The target is a bacterial macro domain protein. The site considered here is formed mainly by loops and helices, and the binder is a 118-residue nanobody.

Target sequence: MAFSIVHGDIVTMDTDAIVNAANSQLLAGSGVCGAIFRAAGERAGELQAECLAKAPCPTGQSVLTDSYGLKAKYIIHTVGPVWQGGTQGEKDLLYSCYRTALDLAADAQCKSIAFPLISAGIFGYPKEEALAVARQAVTDFLAQGDMDVRLVLYP

Starting nanobody: EVQLVESGGGVVQPGGSLRLSCAASGFKFDDENVYWYRQAAGIERELIATILFGDVKAYVDSVKGRFTISRDNSENTMYLQMNSLRAEDTGLYYCARADGERPFELYWGQGTLVTVSS

All structures and binding outcomes here are computed predictions, not measurements. Numbering runs sequentially along each chain, without an antibody scheme. Mutations are always in the binder, and each variant is compared with the parent sequence, the best design so far.

## Position 52

What is the verdict on Leu52 to Met? Strongly beneficial for predicted binding. Both side chains sit in CDR2 against target Ala28 and Gln48, so the contacts alone do not explain the gain, though flexible methionine may fit more comfortably. CDR3 also shifts, moving binder Phe104 from target Val82 to Asn23 and Leu27. Met52 joins the parent sequence.

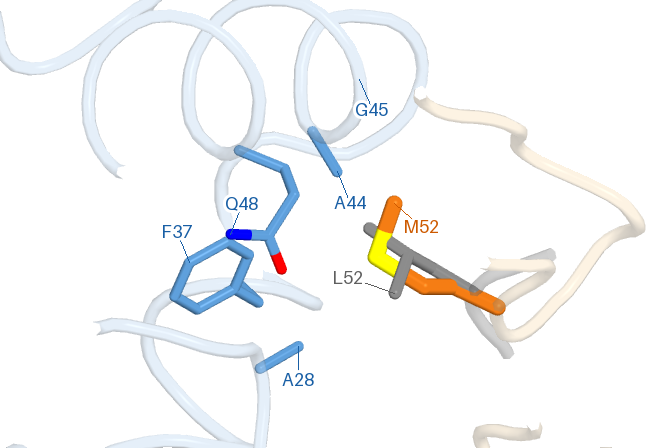
Leu52 to Met near target Ala28 and Gln48, with the old side chain gray, the new one orange and target residues blue. These views use one predicted model apiece and draw its polar contacts as dashes; the description keeps to bonds found in a majority of the models.

## Position 102

What does Arg102 to Asn do to affinity? It reduces it in the model. This CDR3 arginine only grazes target Ile122, and asparagine makes no lasting contact. The cost may be indirect, since binder Phe104 leaves target Asn23 and Leu27 for Val82 and Phe123. Arg102 stays.

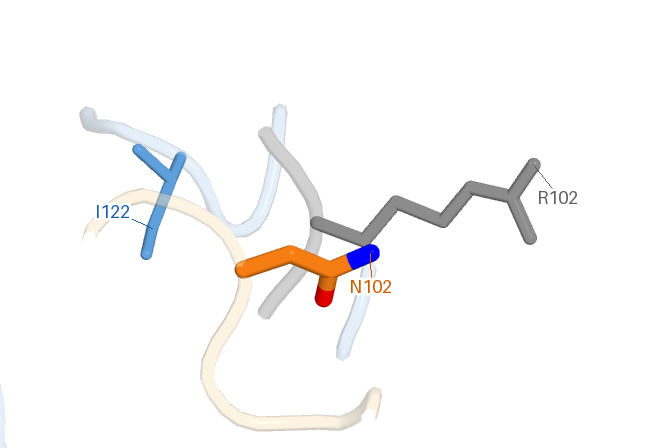
Arg102 to Asn beside target Ile122.

## Positions 31, 33 and 59

Are Asp31 to Glu, Asn33 to Leu and Tyr59 to Met neutral together? No, they are predicted to be detrimental, and none is kept. In CDR1, Asn33 hydrogen-bonds to the backbone of target Ala28. Leucine rests against target Ala28 and Gly29 but cannot form that bond. This is a plausible cause, as the other two positions have little or no contact with the target.

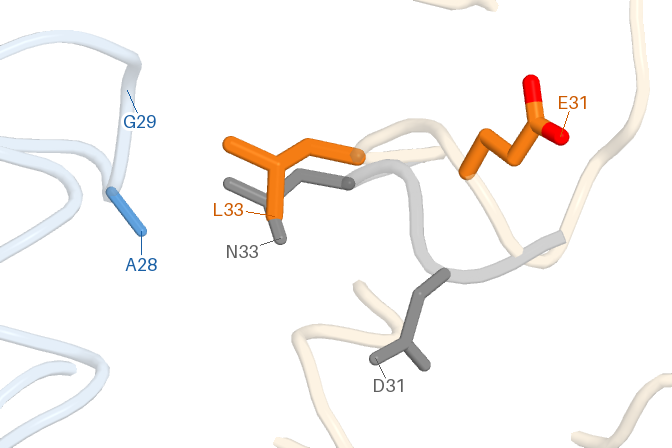
Asn33 to Leu and Asp31 to Glu, with target Ala28 and Gly29.

## Positions 52, 59 and 103

Would Met52 to Trp, Tyr59 to Val and Pro103 to Met strengthen the grip? No, the modelled grip is far weaker, and the parent sequence stands. The variant has no reliable bound structure. Tryptophan may be too bulky for methionine's place against target Ala28 and Gln48, but replacing Pro103, which touches target Val82, could also matter.

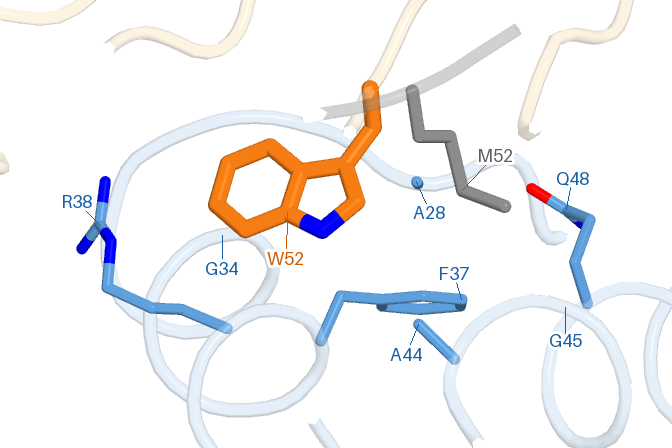
Met52 to Trp among target Ala28, Phe37, Ala44 and Gln48.

## Positions 34, 102 and 104

How would you categorise Val34 to Met, Arg102 to Asn and Phe104 to Glu? As roughly neutral for predicted affinity. Phe104 lies against target Asn23, Gln25 and Leu27, whereas glutamate keeps the first contact and hydrogen-bonds to the backbone and side chain of target Ser24. Position 34 stays off the interface. The new bonds may be offset by lost packing or by Asn102. Nothing is carried forward.

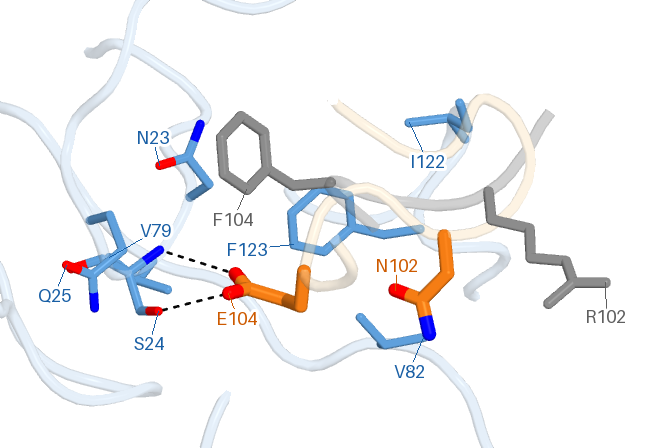
Phe104 to Glu and Arg102 to Asn near target Asn23, Ser24 and Val82.

## Position 53

Is binding enhanced by Phe53 to Asp? No, predicted binding is greatly diminished, so Phe53 stays. Its ring reaches from CDR2 to target Phe37, Arg38 and Ala44, while the aspartate variant cannot be placed with confidence. A short, charged side chain probably cannot replace that broad packing, even with an arginine nearby.

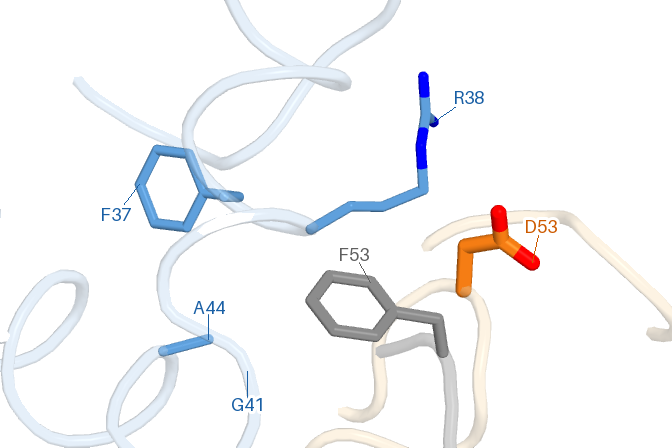
Phe53 to Asp beside target Phe37, Arg38 and Ala44.

## Positions 56, 100 and 104

What is the verdict on Val56 to Ile, Gly100 to Glu and Phe104 to Glu? Highly beneficial in the prediction, and all three enter the parent sequence. Ile56 keeps valine's contact with target Ala44 using a larger side chain, and Glu100 only brushes target Ser30 and Ile122. Glu104 again trades aromatic packing for hydrogen bonds to target Ser24, whose hydroxyl and backbone suit a carboxylate. Those bonds also appeared in a neutral variant, so Glu104 cannot take sole credit.

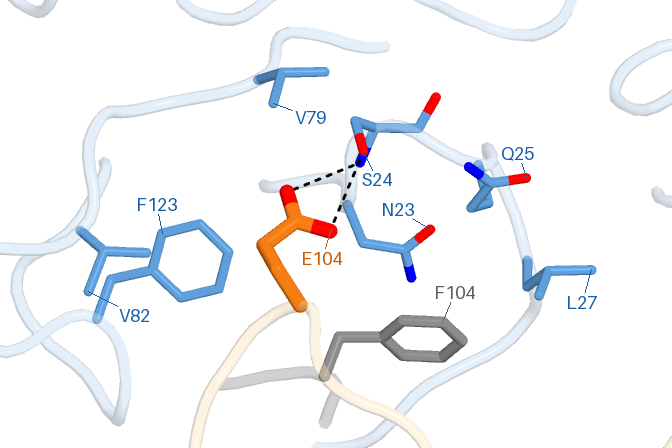
Phe104 to Glu near target Asn23, Ser24 and Phe123.

## Positions 35, 52, 57 and 103

What do Tyr35 to Val, Met52 to Ser, Lys57 to Val and Pro103 to Phe do to affinity? They sharply reduce it in the model and are dropped. No dependable complex emerges. Smaller residues at 35 and 52 may lose packing on target Leu27, Ala28 and Gln48, while phenylalanine may not fit proline's place by target Val82, Ile122 and Phe123.

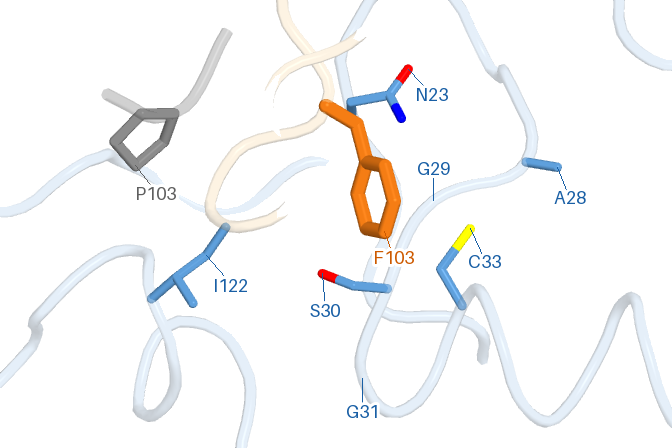
Pro103 to Phe, laid onto the parent's pose, near target Asn23, Gly29 and Ile122.

## Positions 30, 57, 98 and 106

Is the combination of Asp30 to Gly, Lys57 to Pro, Ala98 to Met and Leu106 to Phe neutral? No, it is predicted to be beneficial, and all four are kept. Two CDR3 positions gain lasting contacts: Met98 reaches target Leu27, and Phe106 meets target Gln25 and Leu27. The binder's framework Tyr37 also gains a hydrogen bond to that glutamine. Covering the hydrophobic leucine probably helps, since contacts at binder positions 30 and 57 are unchanged.

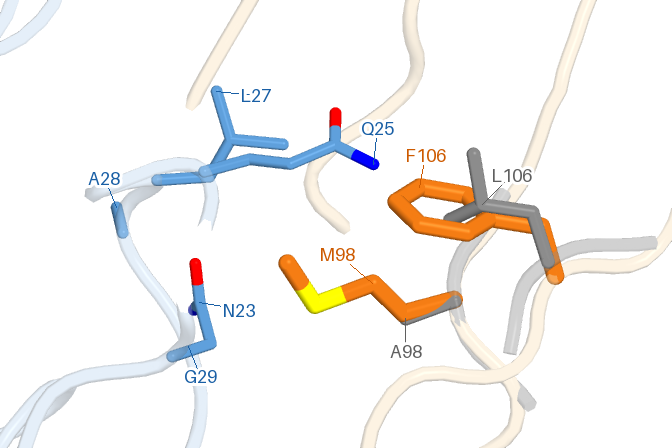
Ala98 to Met and Leu106 to Phe around target Gln25 and Leu27.

## Positions 52, 98, 101 and 102

Would Met52 to Ile, Met98 to Ile, Glu101 to Ser and Arg102 to Asn tighten the grip? No, the predicted grip weakens greatly, and the set is discarded. Ile52 keeps methionine's partners, but the shorter, branched Ile98 scarcely reaches target Leu27. Binder Tyr35 and Tyr37 lose their hydrogen bonds to target Ala28 and Gln25, respectively, suggesting a poorer fit along this loop. Positions 101 and 102 remain peripheral.

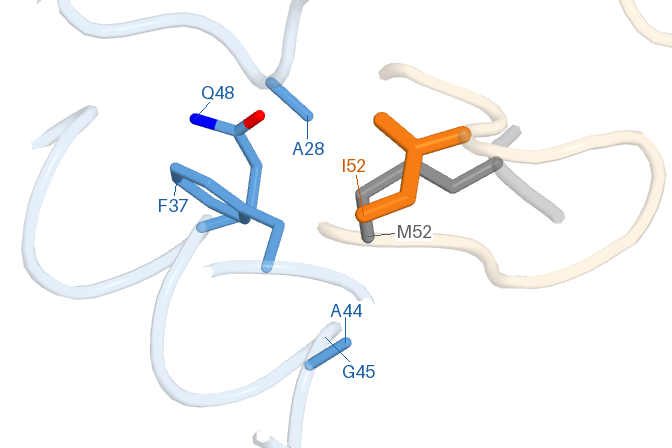
Met52 to Ile near target Ala28, Ala44 and Gln48.

## Positions 52, 98, 100 and 106

Which category fits Met52 to Ala, Met98 to Ile, Glu100 to Val and Phe106 to Glu? Strongly affinity-reducing, as computed, so none is adopted. Without a trustworthy bound structure, the reasons are tentative. Alanine removes most of the side chain that meets target Ala28, Ala44 and Gln48, while Ile98 and Glu106 probably cover target Leu27 poorly.

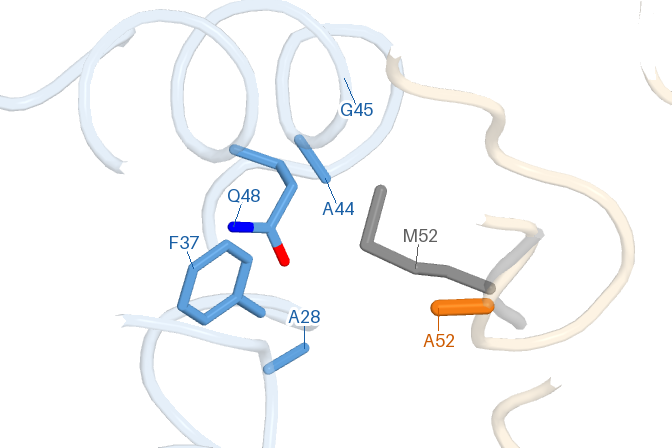
Met52 to Ala near target Ala28, Ala44 and Gln48.

## Position 102 again

Does Arg102 to Asn enhance binding in the current parent sequence? No, predicted binding is essentially unaltered, and Arg102 remains. Neither residue holds a contact with the target. The earlier penalty for this mutation apparently depends on the surrounding sequence.

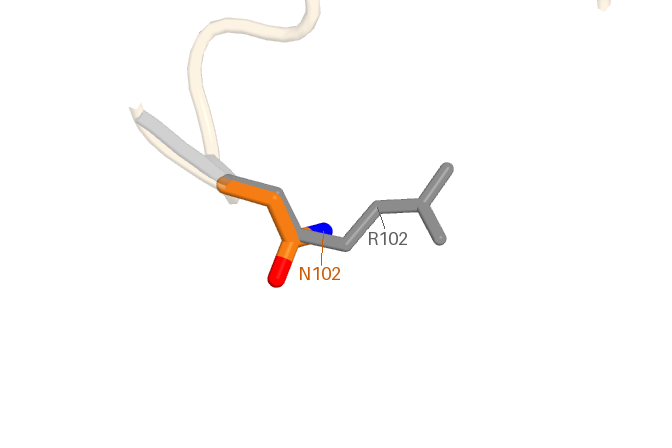
Arg102 to Asn, with no target residue close enough to be drawn.

## Position 101

What is the verdict on Glu101 to Ser? Neutral in the model, so Glu101 stays. Both residues merely skim target Ile122. Since Ser101 and Asn102 are each tolerated alone, the two isoleucines become the likelier cause of the loss when all four were combined.

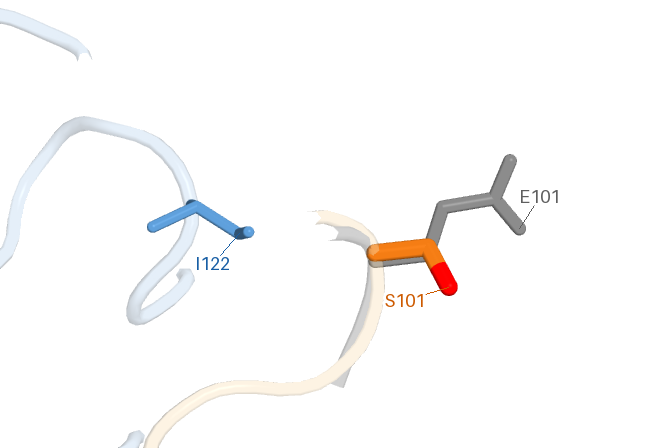
Glu101 to Ser beside target Ile122.

## Positions 35, 52, 103 and 104

What happens to affinity with Tyr35 to Leu, Met52 to Leu, Pro103 to Asp and Glu104 to Asp? It is predicted to stay about level, and the parent sequence is retained. Asp103 takes over Glu104's hydrogen bonds to target Ser24, and Asp104 bonds to target Gln25. Leu35 keeps target Leu27 but loses tyrosine's backbone bond, while Leu52 retains only target Ala44. The rearranged CDR3 may compensate for these losses.

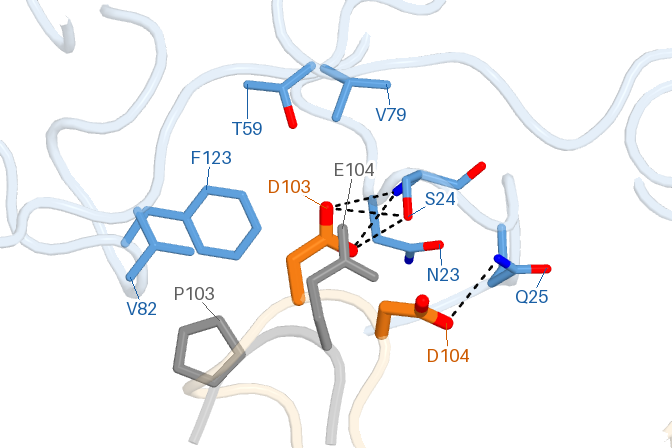
Pro103 to Asp and Glu104 to Asp, with the old binder laid onto the new pose, near target Ser24 and Gln25.

## Positions 33, 53 and 103

Are Asn33 to His, Phe53 to Leu and Pro103 to Trp neutral for binding? No, they are severely detrimental in the prediction and are not kept. Trp103 retains proline's partners, and His33 moves the backbone hydrogen bond from target Ala28 to Gly29. Leu53 loses the ring's contacts with target Phe37, Arg38 and Ala44. That loss is a likely contributor, given the aspartate result, though it is not isolated here.

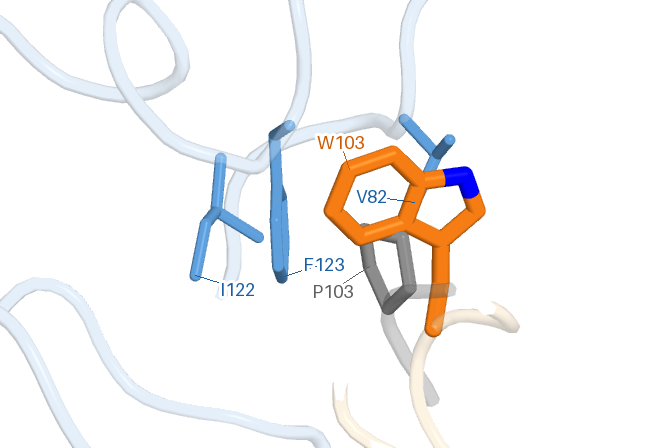
Pro103 to Trp against target Val82, Ile122 and Phe123.

## What the predictions favor

The best design carries Asp30 to Gly, Leu52 to Met, Val56 to Ile, Lys57 to Pro, Ala98 to Met, Gly100 to Glu, Phe104 to Glu and Leu106 to Phe. It is predicted to bind far better than the start, with a confidently modelled interface.

Final sequence: EVQLVESGGGVVQPGGSLRLSCAASGFKFGDENVYWYRQAAGIERELIATIMFGDIPAYVDSVKGRFTISRDNSENTMYLQMNSLRAEDTGLYYCARMDEERPEEFYWGQGTLVTVSS

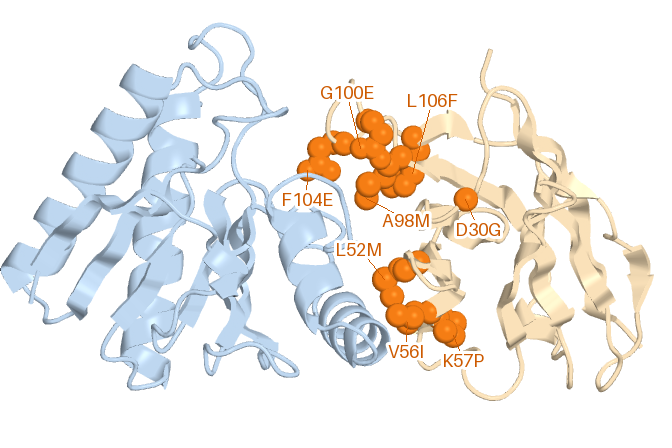
The final complex, with the target pale blue, the binder pale orange and mutated side chains as orange spheres.

Against the target's helices, the predictions favor aromatic Phe53 and flexible Met52 on the binder, with hydrophobic Ile56 alongside. Around target Leu27 they favor packing from binder Tyr35, Met98 and Phe106, flanked by hydrogen bonds from binder Asn33 and Tyr37. In CDR3, they support an acidic side chain reaching target Ser24, as Glu104 does, with Pro103 against target Val82, Ile122 and Phe123.

They argue against removing the ring at binder position 53. Less certainly, because the mutations came in groups, they disfavor tiny, very bulky or beta-branched residues at 52, replacing Asn33, and uncovering target Leu27.